Tuning a minibinder against an NFACT RNA-binding domain-containing protein

The target was an NFACT RNA-binding domain-containing protein from Rhodymeniophycidae.

Target sequence: MKSLNSSDGLLIRVGETAAENDTLWRGAKQNDLWFHADGMSSPHVVLSVPGKKKKEAQLSDAIHECTQLVKYYSKARDMAQVTVMYIEAKWVSADPSGKAGSVILKKDPRRTKVVFDERCMEFMLAQLKRK

Starting binder sequence: EEEEEKTITIRIGDDIKIVIKRAKVEDEKAEFTVSVTYKGKTLSAVGADNFERALERAAYLLKEILQ

The predicted pose of the binder on its target:
């Protein structure tokens, strides 16, 4: 499992396997944000959100960074763009099959079209090299 | 670039919308996002790993959203 900090100092976690993705969404706090590519296999990404930061505008940089990580570690890595979904973790629930990494979303997630951001990803990847 | 995803939309009357979506990627093990909307409420299933599973989730979500 990868751990990074947003440019704002918020913890970002990236699941690397179905089992890690399952552990990640199940362990997320209610106001954390959960991210996934729309209509394809992808890592789960969870942004830890302090209880005081609830508005999307206050999280715009961290959200951008999380969507970049979803694209980068998915099969959409080299696509021109991909749609990434995100939603508060309180709306994420278990799939009826119990399959690791499969989830039901209880609210309509927000969607954004993500294009590779070289400066952002250089910042993110530099953190992983120092580990 | 314009067709980055494949989408099936089913509308039942004015009230129910079912969307089954697969992004256009070269992968034999496709994964789908399925959503059902009824009177402004939406439920989604993430992780359906083939079309048959996606149809089963559409049925499941429809049952759940209608109670």
């Amino acid at each position: 499992m990868k751990s990074l900090n947003s440019s704002d100092g918020l913890l970002i976690r990236v699941g690397e396997t179905a089992a890690e993705n399952d552990t990640l969404w199940r362990g997320a706090k209610q106001n954390d944000l959960w991210f996934h590519a729309d209509g394809m296999s992808s890592p789960h990404v969870v942004l830890s959100v302090p209880g005081k930061k609830k508005k999307e505008a206050q999280l715009s940089d961290a959200i951008h960074e999380c969507t970049q990580l979803v694209k980068y570690y998915s099969k959409a890595r080299d696509m021109a763009q991909v749609t990434v979904m995100y939603i508060e973790a309180k709306w994420v629930s278990a799939d009826p099959s119990g399959k690791a990494g499969s989830v039901i979303l209880k609210k309509d997630p927000r969607r954004t079209k993500v294009v590779f951001d070289e400066r952002c990803m250089e910042f993110m990847l530099a953190q992983l090299k120092r580990k | 670039e314009e067709e980055e995803e494949k989408t099936i939309t089913i509308r039942i009357g004015d009230d129910i919308k079912i969307v089954i979506k697969r992004a256009k990627v070269e992968d034999e093990k496709a994964e789908f996002t399925v959503s059902v909307t009824y009177k402004g409420k939406t439920l989604s299933a993430v992780g359906a790993d083939n079309f048959e599973r996606a149809l089963e989730r559409a049925a499941y979500l429809l049952k759940e959203i209608l109670q």

The structures and all effects on binding are computed predictions, not measurements.

The first design made the binder swaps p.Glu1Met, p.Ala23Glu and p.Tyr60Trp. Glu1 had grazed target Ala80, Ala23 had hydrogen-bonded backbone to backbone with target Gly39 while resting on Met40, and Tyr60 had lain against target Pro96. For this binder, the swaps were predicted to hinder binding severely. No reliable complex emerged; a glutamate at 23 may have been too bulky and too acidic near target Asp38.

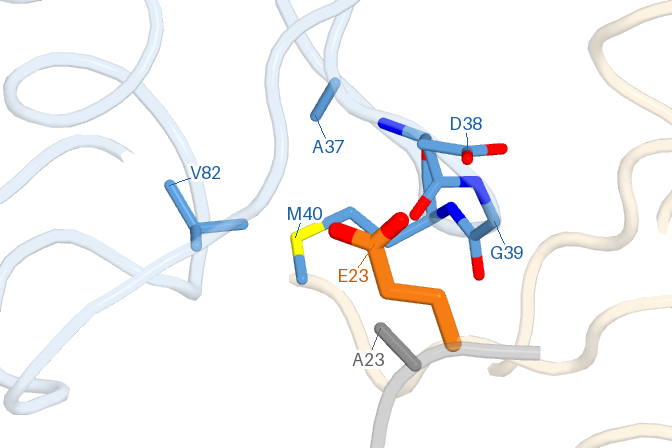
The swap p.Ala23Glu overlaid on the earlier pose near target Asp38, Gly39 and Met40, with the old side chain gray, the new one orange and target residues blue. Only one of the repeated predictions is pictured each time, with dashes for its possible hydrogen bonds; some don't hold up in repeat predictions, and the text doesn't count them.

Next came p.Glu4Gln, p.Asp49Gln and p.Tyr60Ile. Glu4 had no steady partner, Asp49 formed a salt bridge with target Lys99, and Tyr60 covered target Pro96. Placed in the current lead, still the starting binder, they appeared highly unfavorable to predicted binding. The binder's position became uncertain, perhaps because it gave up a charge pair and an aromatic ring together.

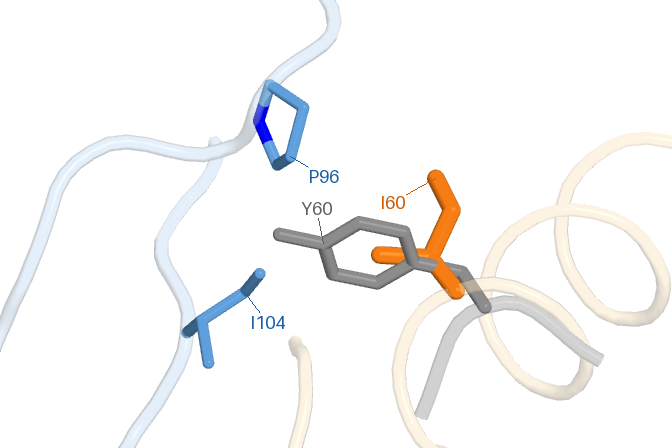
The swap p.Tyr60Ile beside target Pro96 and Ile104.

The third design combined p.Glu4Thr, p.Thr42Gln and p.Ala45Glu. Glu4 was free, Thr42 leaned on target Asp108, and Ala45 brushed target Val103 and Ile104. Set against the current lead, this was a much weaker predicted binder, with no dependable pose. A charge at 45 would plausibly sit badly against those hydrophobic neighbors.

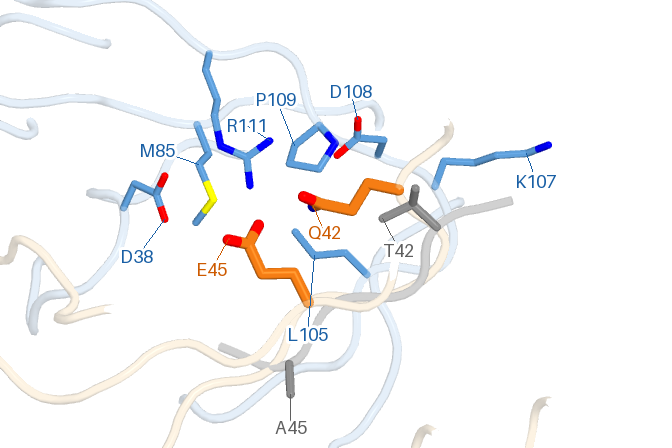
The swaps p.Thr42Gln and p.Ala45Glu overlaid on the earlier pose, with target Leu105, Asp108 and Pro109.

Then came p.Ser44Phe, p.Val46Ala and p.Asp49Tyr. Ser44 and Val46 paired their backbones with target Leu105 and Val103, Val46 also nestled against target Trp34, His36, Val103 and Leu105, and Asp49 held target Lys99. Introducing them brought a steep decline in modelled binding, and the complex was no longer well defined. Alanine probably underfilled the space valine had occupied, though the bulky ring at 44 or the lost charge could matter as much.

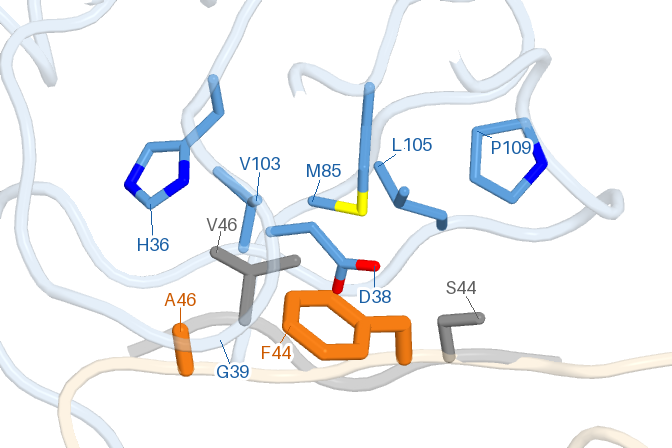
The swaps p.Val46Ala and p.Ser44Phe near target His36, Val103 and Leu105.

The fifth design carried p.Glu1Asp, p.Arg22Asn and p.Glu31Asn. Glu1 and Arg22 only skimmed target Ala80 and Gly39, respectively, while Glu31 lay on target Met40 and Ser41. The variant was predicted to enhance affinity and became the current lead. Asp1 made a backbone hydrogen bond with Ala80, Asn22 bonded to the Gly39 backbone, and Asn31 kept both contacts. Small neutral amides may suit this loop of the target, but no swap was tested alone.

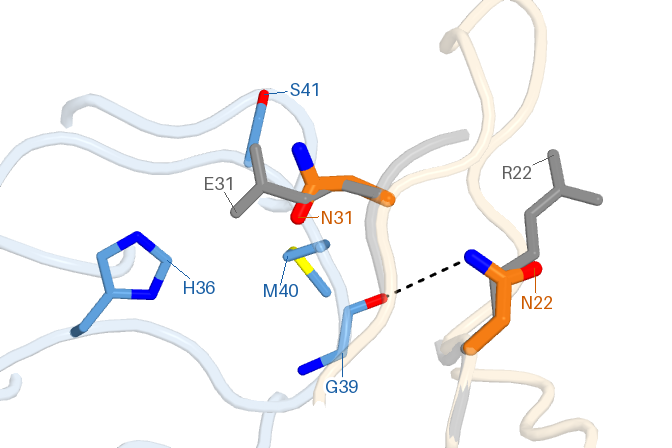
The swaps p.Glu31Asn and p.Arg22Asn near target Gly39, Met40 and Ser41.

On that background came p.Leu43Lys, p.Ser44His and p.Ala45Tyr, all in the binder's fourth strand. Leu43 had rested on target Lys106, Ser44 had paired with target Leu105, and Ala45 had lightly met target Val103 and Ile104. In the prediction, this behaved as a badly compromised binder. His44 gained a hydrogen bond to target Asp108, and Tyr45 to target Asp95 and Ser102, but Lys43 left Lys106 and the binder's N-terminus lost its hold on target residues 79 to 81. Like-charge repulsion and crowding may have outweighed the new bonds.

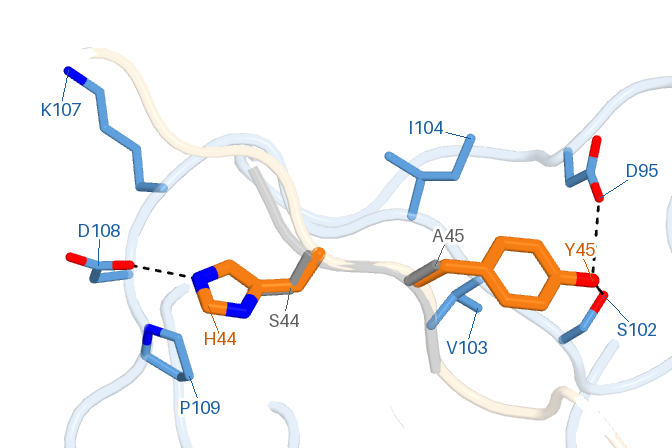
The swaps p.Ser44His and p.Ala45Tyr with target Asp95, Ser102, Ile104 and Asp108.

The seventh design made p.Glu3Met, p.Thr42Ile and p.Leu61Gln. Glu3 lay along target Met79, Gln81 and Val82, Thr42 met target Asp108, and Leu61 sat on target Ile104. These swaps were expected to hinder binding greatly, and gave no trustworthy pose. One possible cost was replacing a hydrophobic partner of Ile104 with a polar amide.

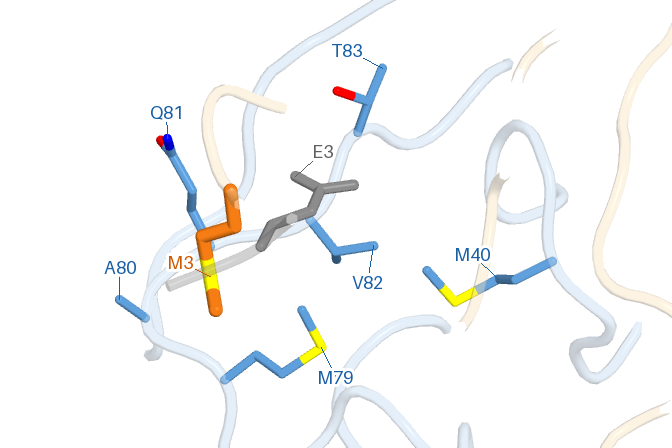
The swap p.Glu3Met overlaid on the earlier pose near target Met79, Gln81 and Val82.

Next were p.Asp1Ser, p.Ala23Asn and p.Asn31Asp. Asp1 and Ala23 made backbone hydrogen bonds with target Ala80 and Gly39, and Asn31 touched target Met40 and Ser41. In the current lead, they seemed strongly unfavorable to modelled binding. No arrangement was convincing; extra bulk at 23 or renewed negative charge at 31 could have disturbed the fit against this loop.

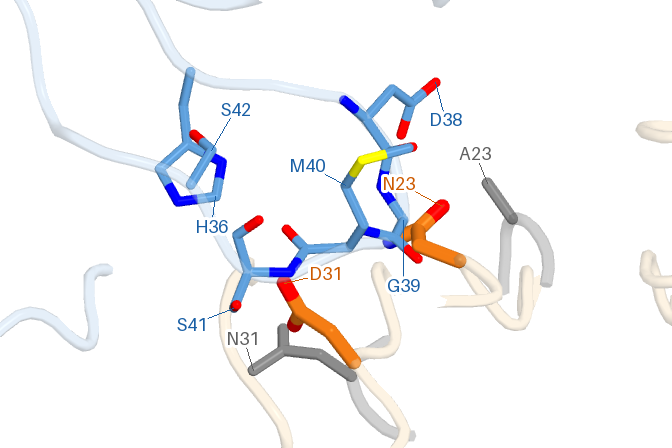
The swaps p.Ala23Asn and p.Asn31Asp overlaid on the earlier pose near target Gly39, Met40 and Ser41.

The ninth design brought p.Glu4Asp, p.Ala45Asp and p.Arg57Lys. Glu4 grazed target Met79, Ala45 skirted target Val103 and Ile104, and Arg57 formed a salt bridge with target Asp95 while lying on Pro96. Compared with the current lead, it was computed to bind far more weakly, without a settled pose. Acid, like aromatic bulk, may fit poorly at 45, and lysine keeps arginine's charge but lacks its flat, multiply hydrogen-bonding tip.

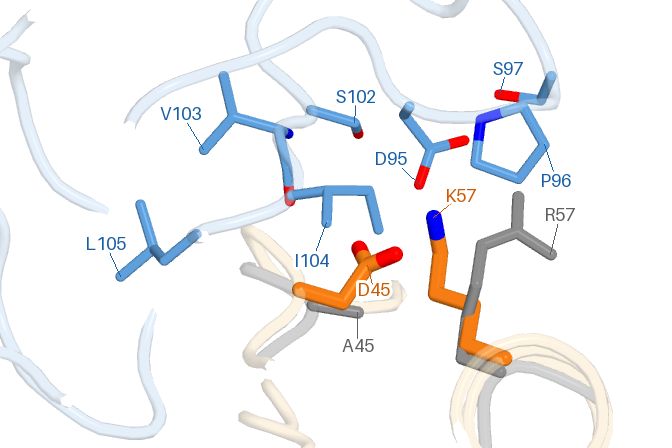
The swaps p.Arg57Lys and p.Ala45Asp overlaid on the earlier pose near target Asp95, Pro96 and Ile104.

Then came p.Lys24Arg, p.Leu43Ile and p.Arg57Gln. Lys24 brushed target Met79, Leu43 lay on target Lys106, and Arg57 engaged target Asp95 and Pro96. Introducing them produced a decline in predicted binding. Arg24 reached target Lys75 and Ile43 stayed on Lys106, but Gln57 offered Asp95 only a neutral hydrogen bond and left Pro96. That weaker pairing, along with lost N-terminal contacts, may account for the drop.

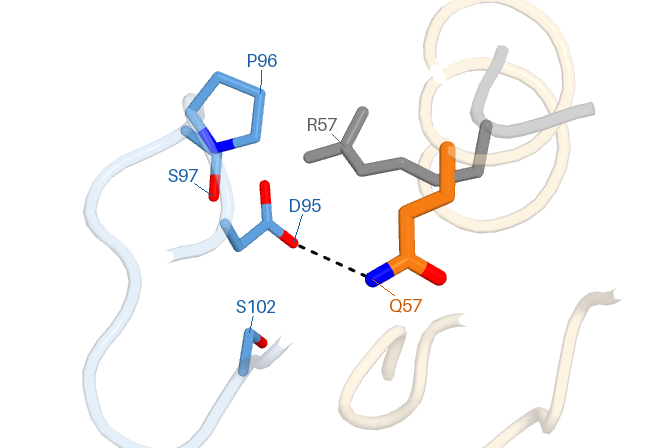
The swap p.Arg57Gln beside target Asp95 and Pro96.

The eleventh design made p.Glu5Tyr, p.Lys29Pro and p.Leu43Phe. Glu5 scarcely reached target Thr83, Lys29 had no steady partner, and Leu43 rested on target Lys106. This variant was predicted to raise affinity and became the current lead. Tyr5 lay against target Asp38 and Thr83 and hydrogen-bonded to the Asp38 backbone, Phe43 stayed on Lys106, and Pro29 remained clear of the target. Binder Thr42 gained a backbone bond with target Asp108, while Glu4 settled on target Met79 as Asp1 and Glu3 let go. Trading an acid for a ring beside Asp38 probably helped, though the three swaps share the credit.

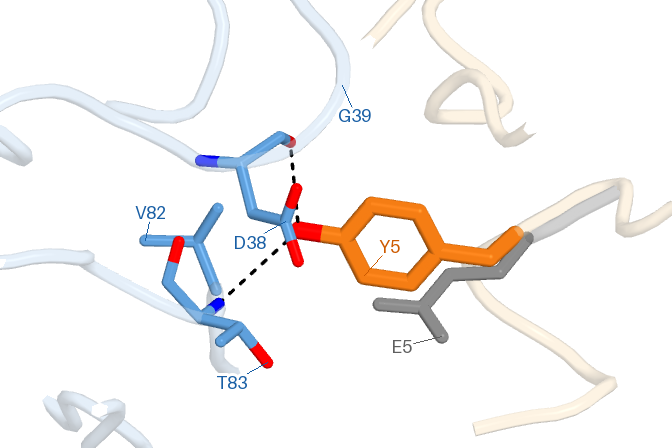
The swap p.Glu5Tyr beside target Asp38 and Thr83.

Built on that lead, the next design had p.Glu3Pro, p.Asp27Gly and p.Thr33Leu. Glu3 and Asp27 now had no steady partners, whereas Thr33 hydrogen-bonded to target Asp38 and the Gly39 backbone and touched target Met85. It behaved in the model as a severely compromised binder, with no reliable placement. Leucine has no hydroxyl to make those side-chain bonds, so it was the natural suspect.

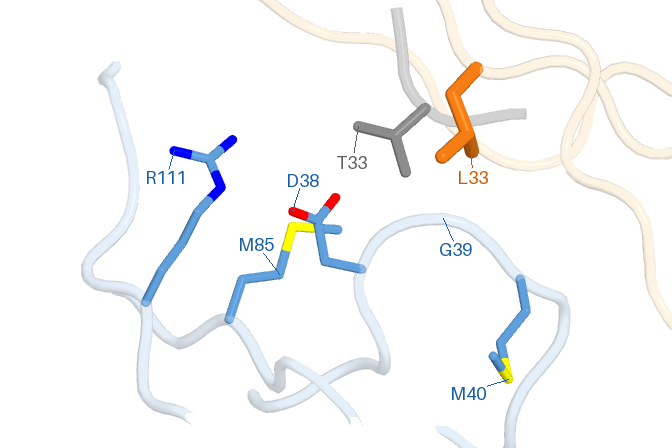
The swap p.Thr33Leu near target Asp38, Gly39 and Met85.

The thirteenth design combined p.Asp27Gly, p.Glu28Ala and p.Thr33Leu. Of the old residues, only Thr33 steadily touched the target, at Asp38, Gly39 and Met85. For this binder, the set was predicted to hinder binding heavily. The pose was again uncertain, so the proline at 3 had not been needed for that result.

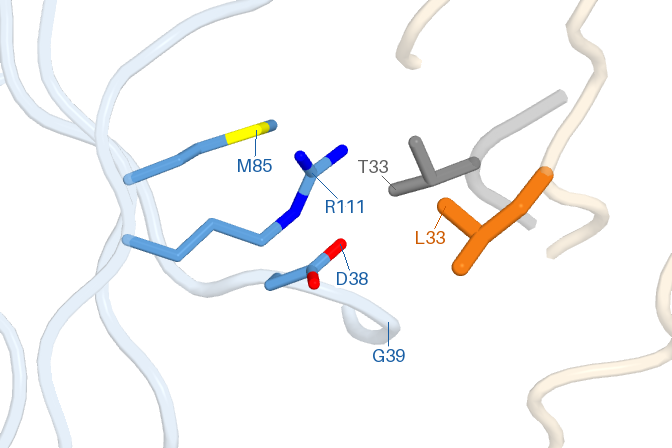
The swap p.Thr33Leu with target Asp38, Gly39, Met85 and Arg111.

Another design joined p.Ala30Pro, p.Thr33Leu and p.Lys39Arg. Binder Ala30 and Lys39 made no lasting target contact, while Thr33 held target Asp38 and Gly39. The combination appeared very unfavorable to predicted binding, and no credible complex formed. Leu33 was the only swap common to these three designs, strongly suggesting that this site needed threonine's small polar side chain.

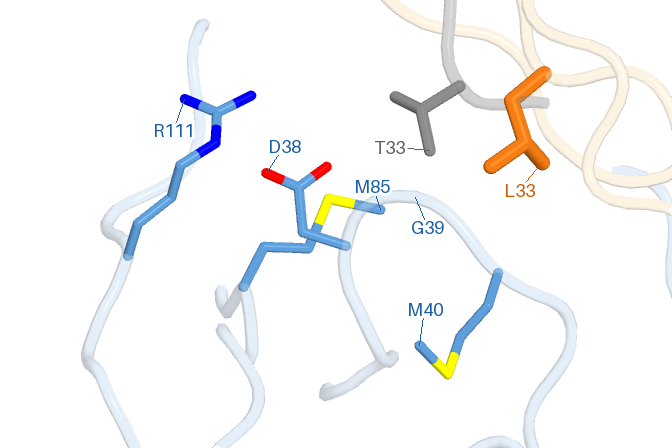
The swap p.Thr33Leu beside target Asp38, Gly39, Met40 and Met85.

The fifteenth design restored three starting residues with p.Tyr5Glu, p.Asn22Arg and p.Asn31Glu. Tyr5 had engaged target Asp38 and Thr83, Asn22 now only grazed target Gly39, and Asn31 lay on target Met40 and Ser41. Against the current lead, it was a weaker predicted binder. Arg22 and Glu31 touched the same residues as the asparagines, but Glu5 lost the tyrosine's contacts and put a negative charge near Asp38. That made position 5 the likeliest cause, without isolating it.

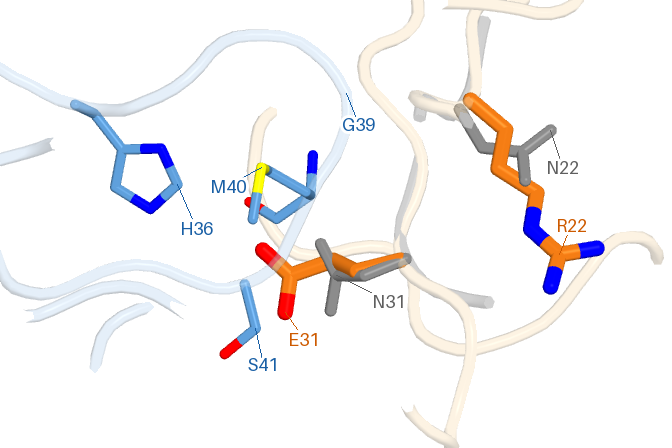
The swaps p.Asn31Glu and p.Asn22Arg near target Gly39, Met40 and Ser41.

Next came p.Asn22Glu, p.Ser35Ala and p.Leu61Met. Asn22 and Ser35 lightly touched target Gly39 and Arg111, respectively, and Leu61 sat on target Ile104. Introducing them gave a sharp fall in computed binding and left the pose undetermined. The old contacts did not readily explain so large an effect, although methionine may fit Ile104 less well than leucine.

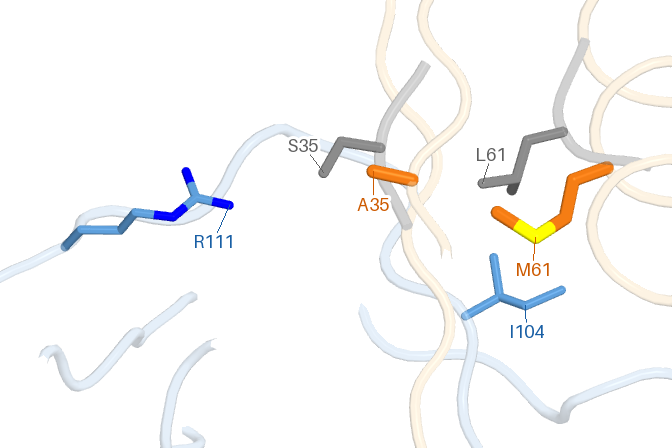
The swaps p.Leu61Met and p.Ser35Ala with target Ile104 and Arg111.

The seventeenth design carried p.Ala23Val, p.Glu28Asp and p.Tyr60Ala. Ala23 met target Gly39 and Met40, Glu28 was free, and Tyr60 covered target Pro96 and Ile104. The variant was predicted to lower affinity greatly. Val23 kept alanine's contacts and Asp28 reached target Lys75, but Ala60 no longer touched the target. Binder Val46 also slipped off target Trp34 and Val103, and a new salt bridge from binder Glu64 to target Lys106 did not compensate. Removing the ring may have loosened this whole side of the interface.

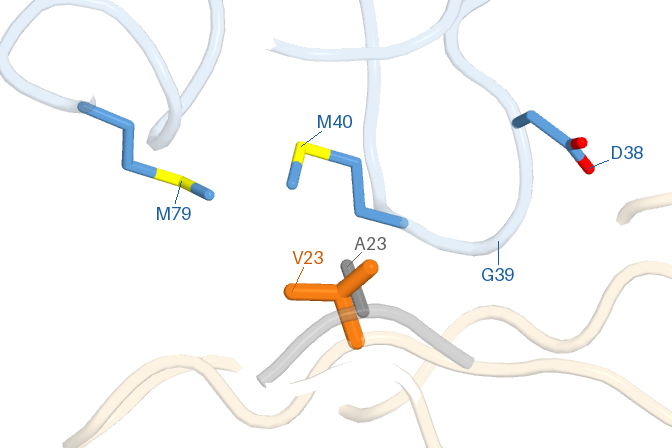
The swap p.Ala23Val near target Gly39, Met40 and Met79.

Then came p.Glu4Asp, p.Arg57Ser and p.Tyr60Ile. Glu4 lay on target Met79 and Gln81, hydrogen-bonding to the latter, Arg57 held target Asp95 and Pro96, and Tyr60 spanned target Pro96 and Ile104. This behaved as a compromised binder in the prediction. Asp4 kept only the hydrogen bond, Ser57 lost contact, and Ile60 reached only Pro96. Binder Val46 again lost some packing, suggesting that the long side chains of the helix helped seat the neighboring strand.

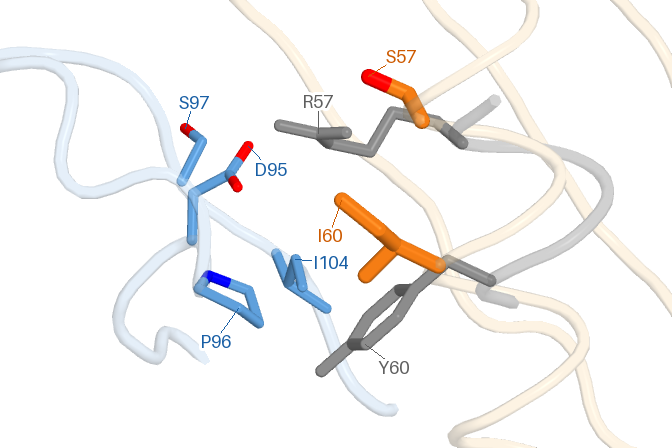
The swaps p.Tyr60Ile and p.Arg57Ser near target Asp95, Pro96 and Ile104.

The best design overall was the eleventh, carrying p.Glu1Asp, p.Glu5Tyr, p.Arg22Asn, p.Lys29Pro, p.Glu31Asn and p.Leu43Phe. It was predicted to bind far better than the starting binder, with a confidently modelled interface.

Final binder sequence: DEEEYKTITIRIGDDIKIVIKNAKVEDEPANFTVSVTYKGKTFSAVGADNFERALERAAYLLKEILQ

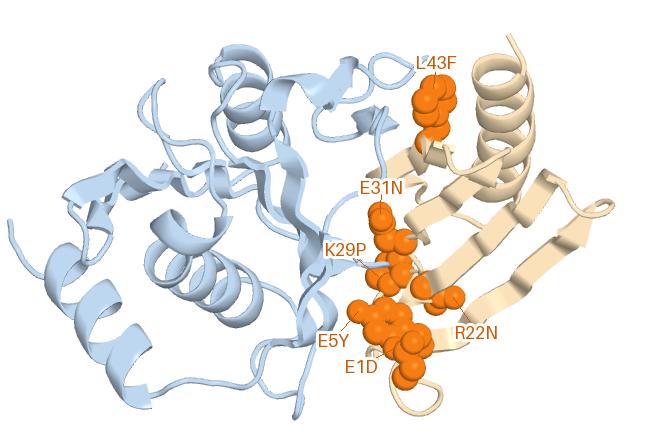
The whole final complex, with the target pale blue, the binder pale orange and side chains that differ from the start as orange spheres.

For this target, the predictions favor a binder strand whose backbone, at positions 42, 44 and 46, pairs with target Asp108, Leu105 and Val103. They favor small residues at 44 and 45, valine at 46 against target Trp34 and His36, and phenylalanine or leucine at 43 along target Lys106. Nearby, binder Tyr60 and Leu61 cover the hydrophobic patch of target Pro96 and Ile104, while binder Arg57 and Asp49 complement the charges of target Asp95 and Lys99.

Around target Asp38, Gly39 and Met40, the predictions favor threonine at binder position 33, tyrosine at 5, lysine at 21 for a salt bridge, alanine at 23 and, more tentatively, asparagine at 22 and 31. They disfavor acids near target Asp38, leucine at 33, charge or bulk at 45, and smaller side chains at 46, 57 or 60. Because every design changed several residues at once, each of these preferences remains an inference.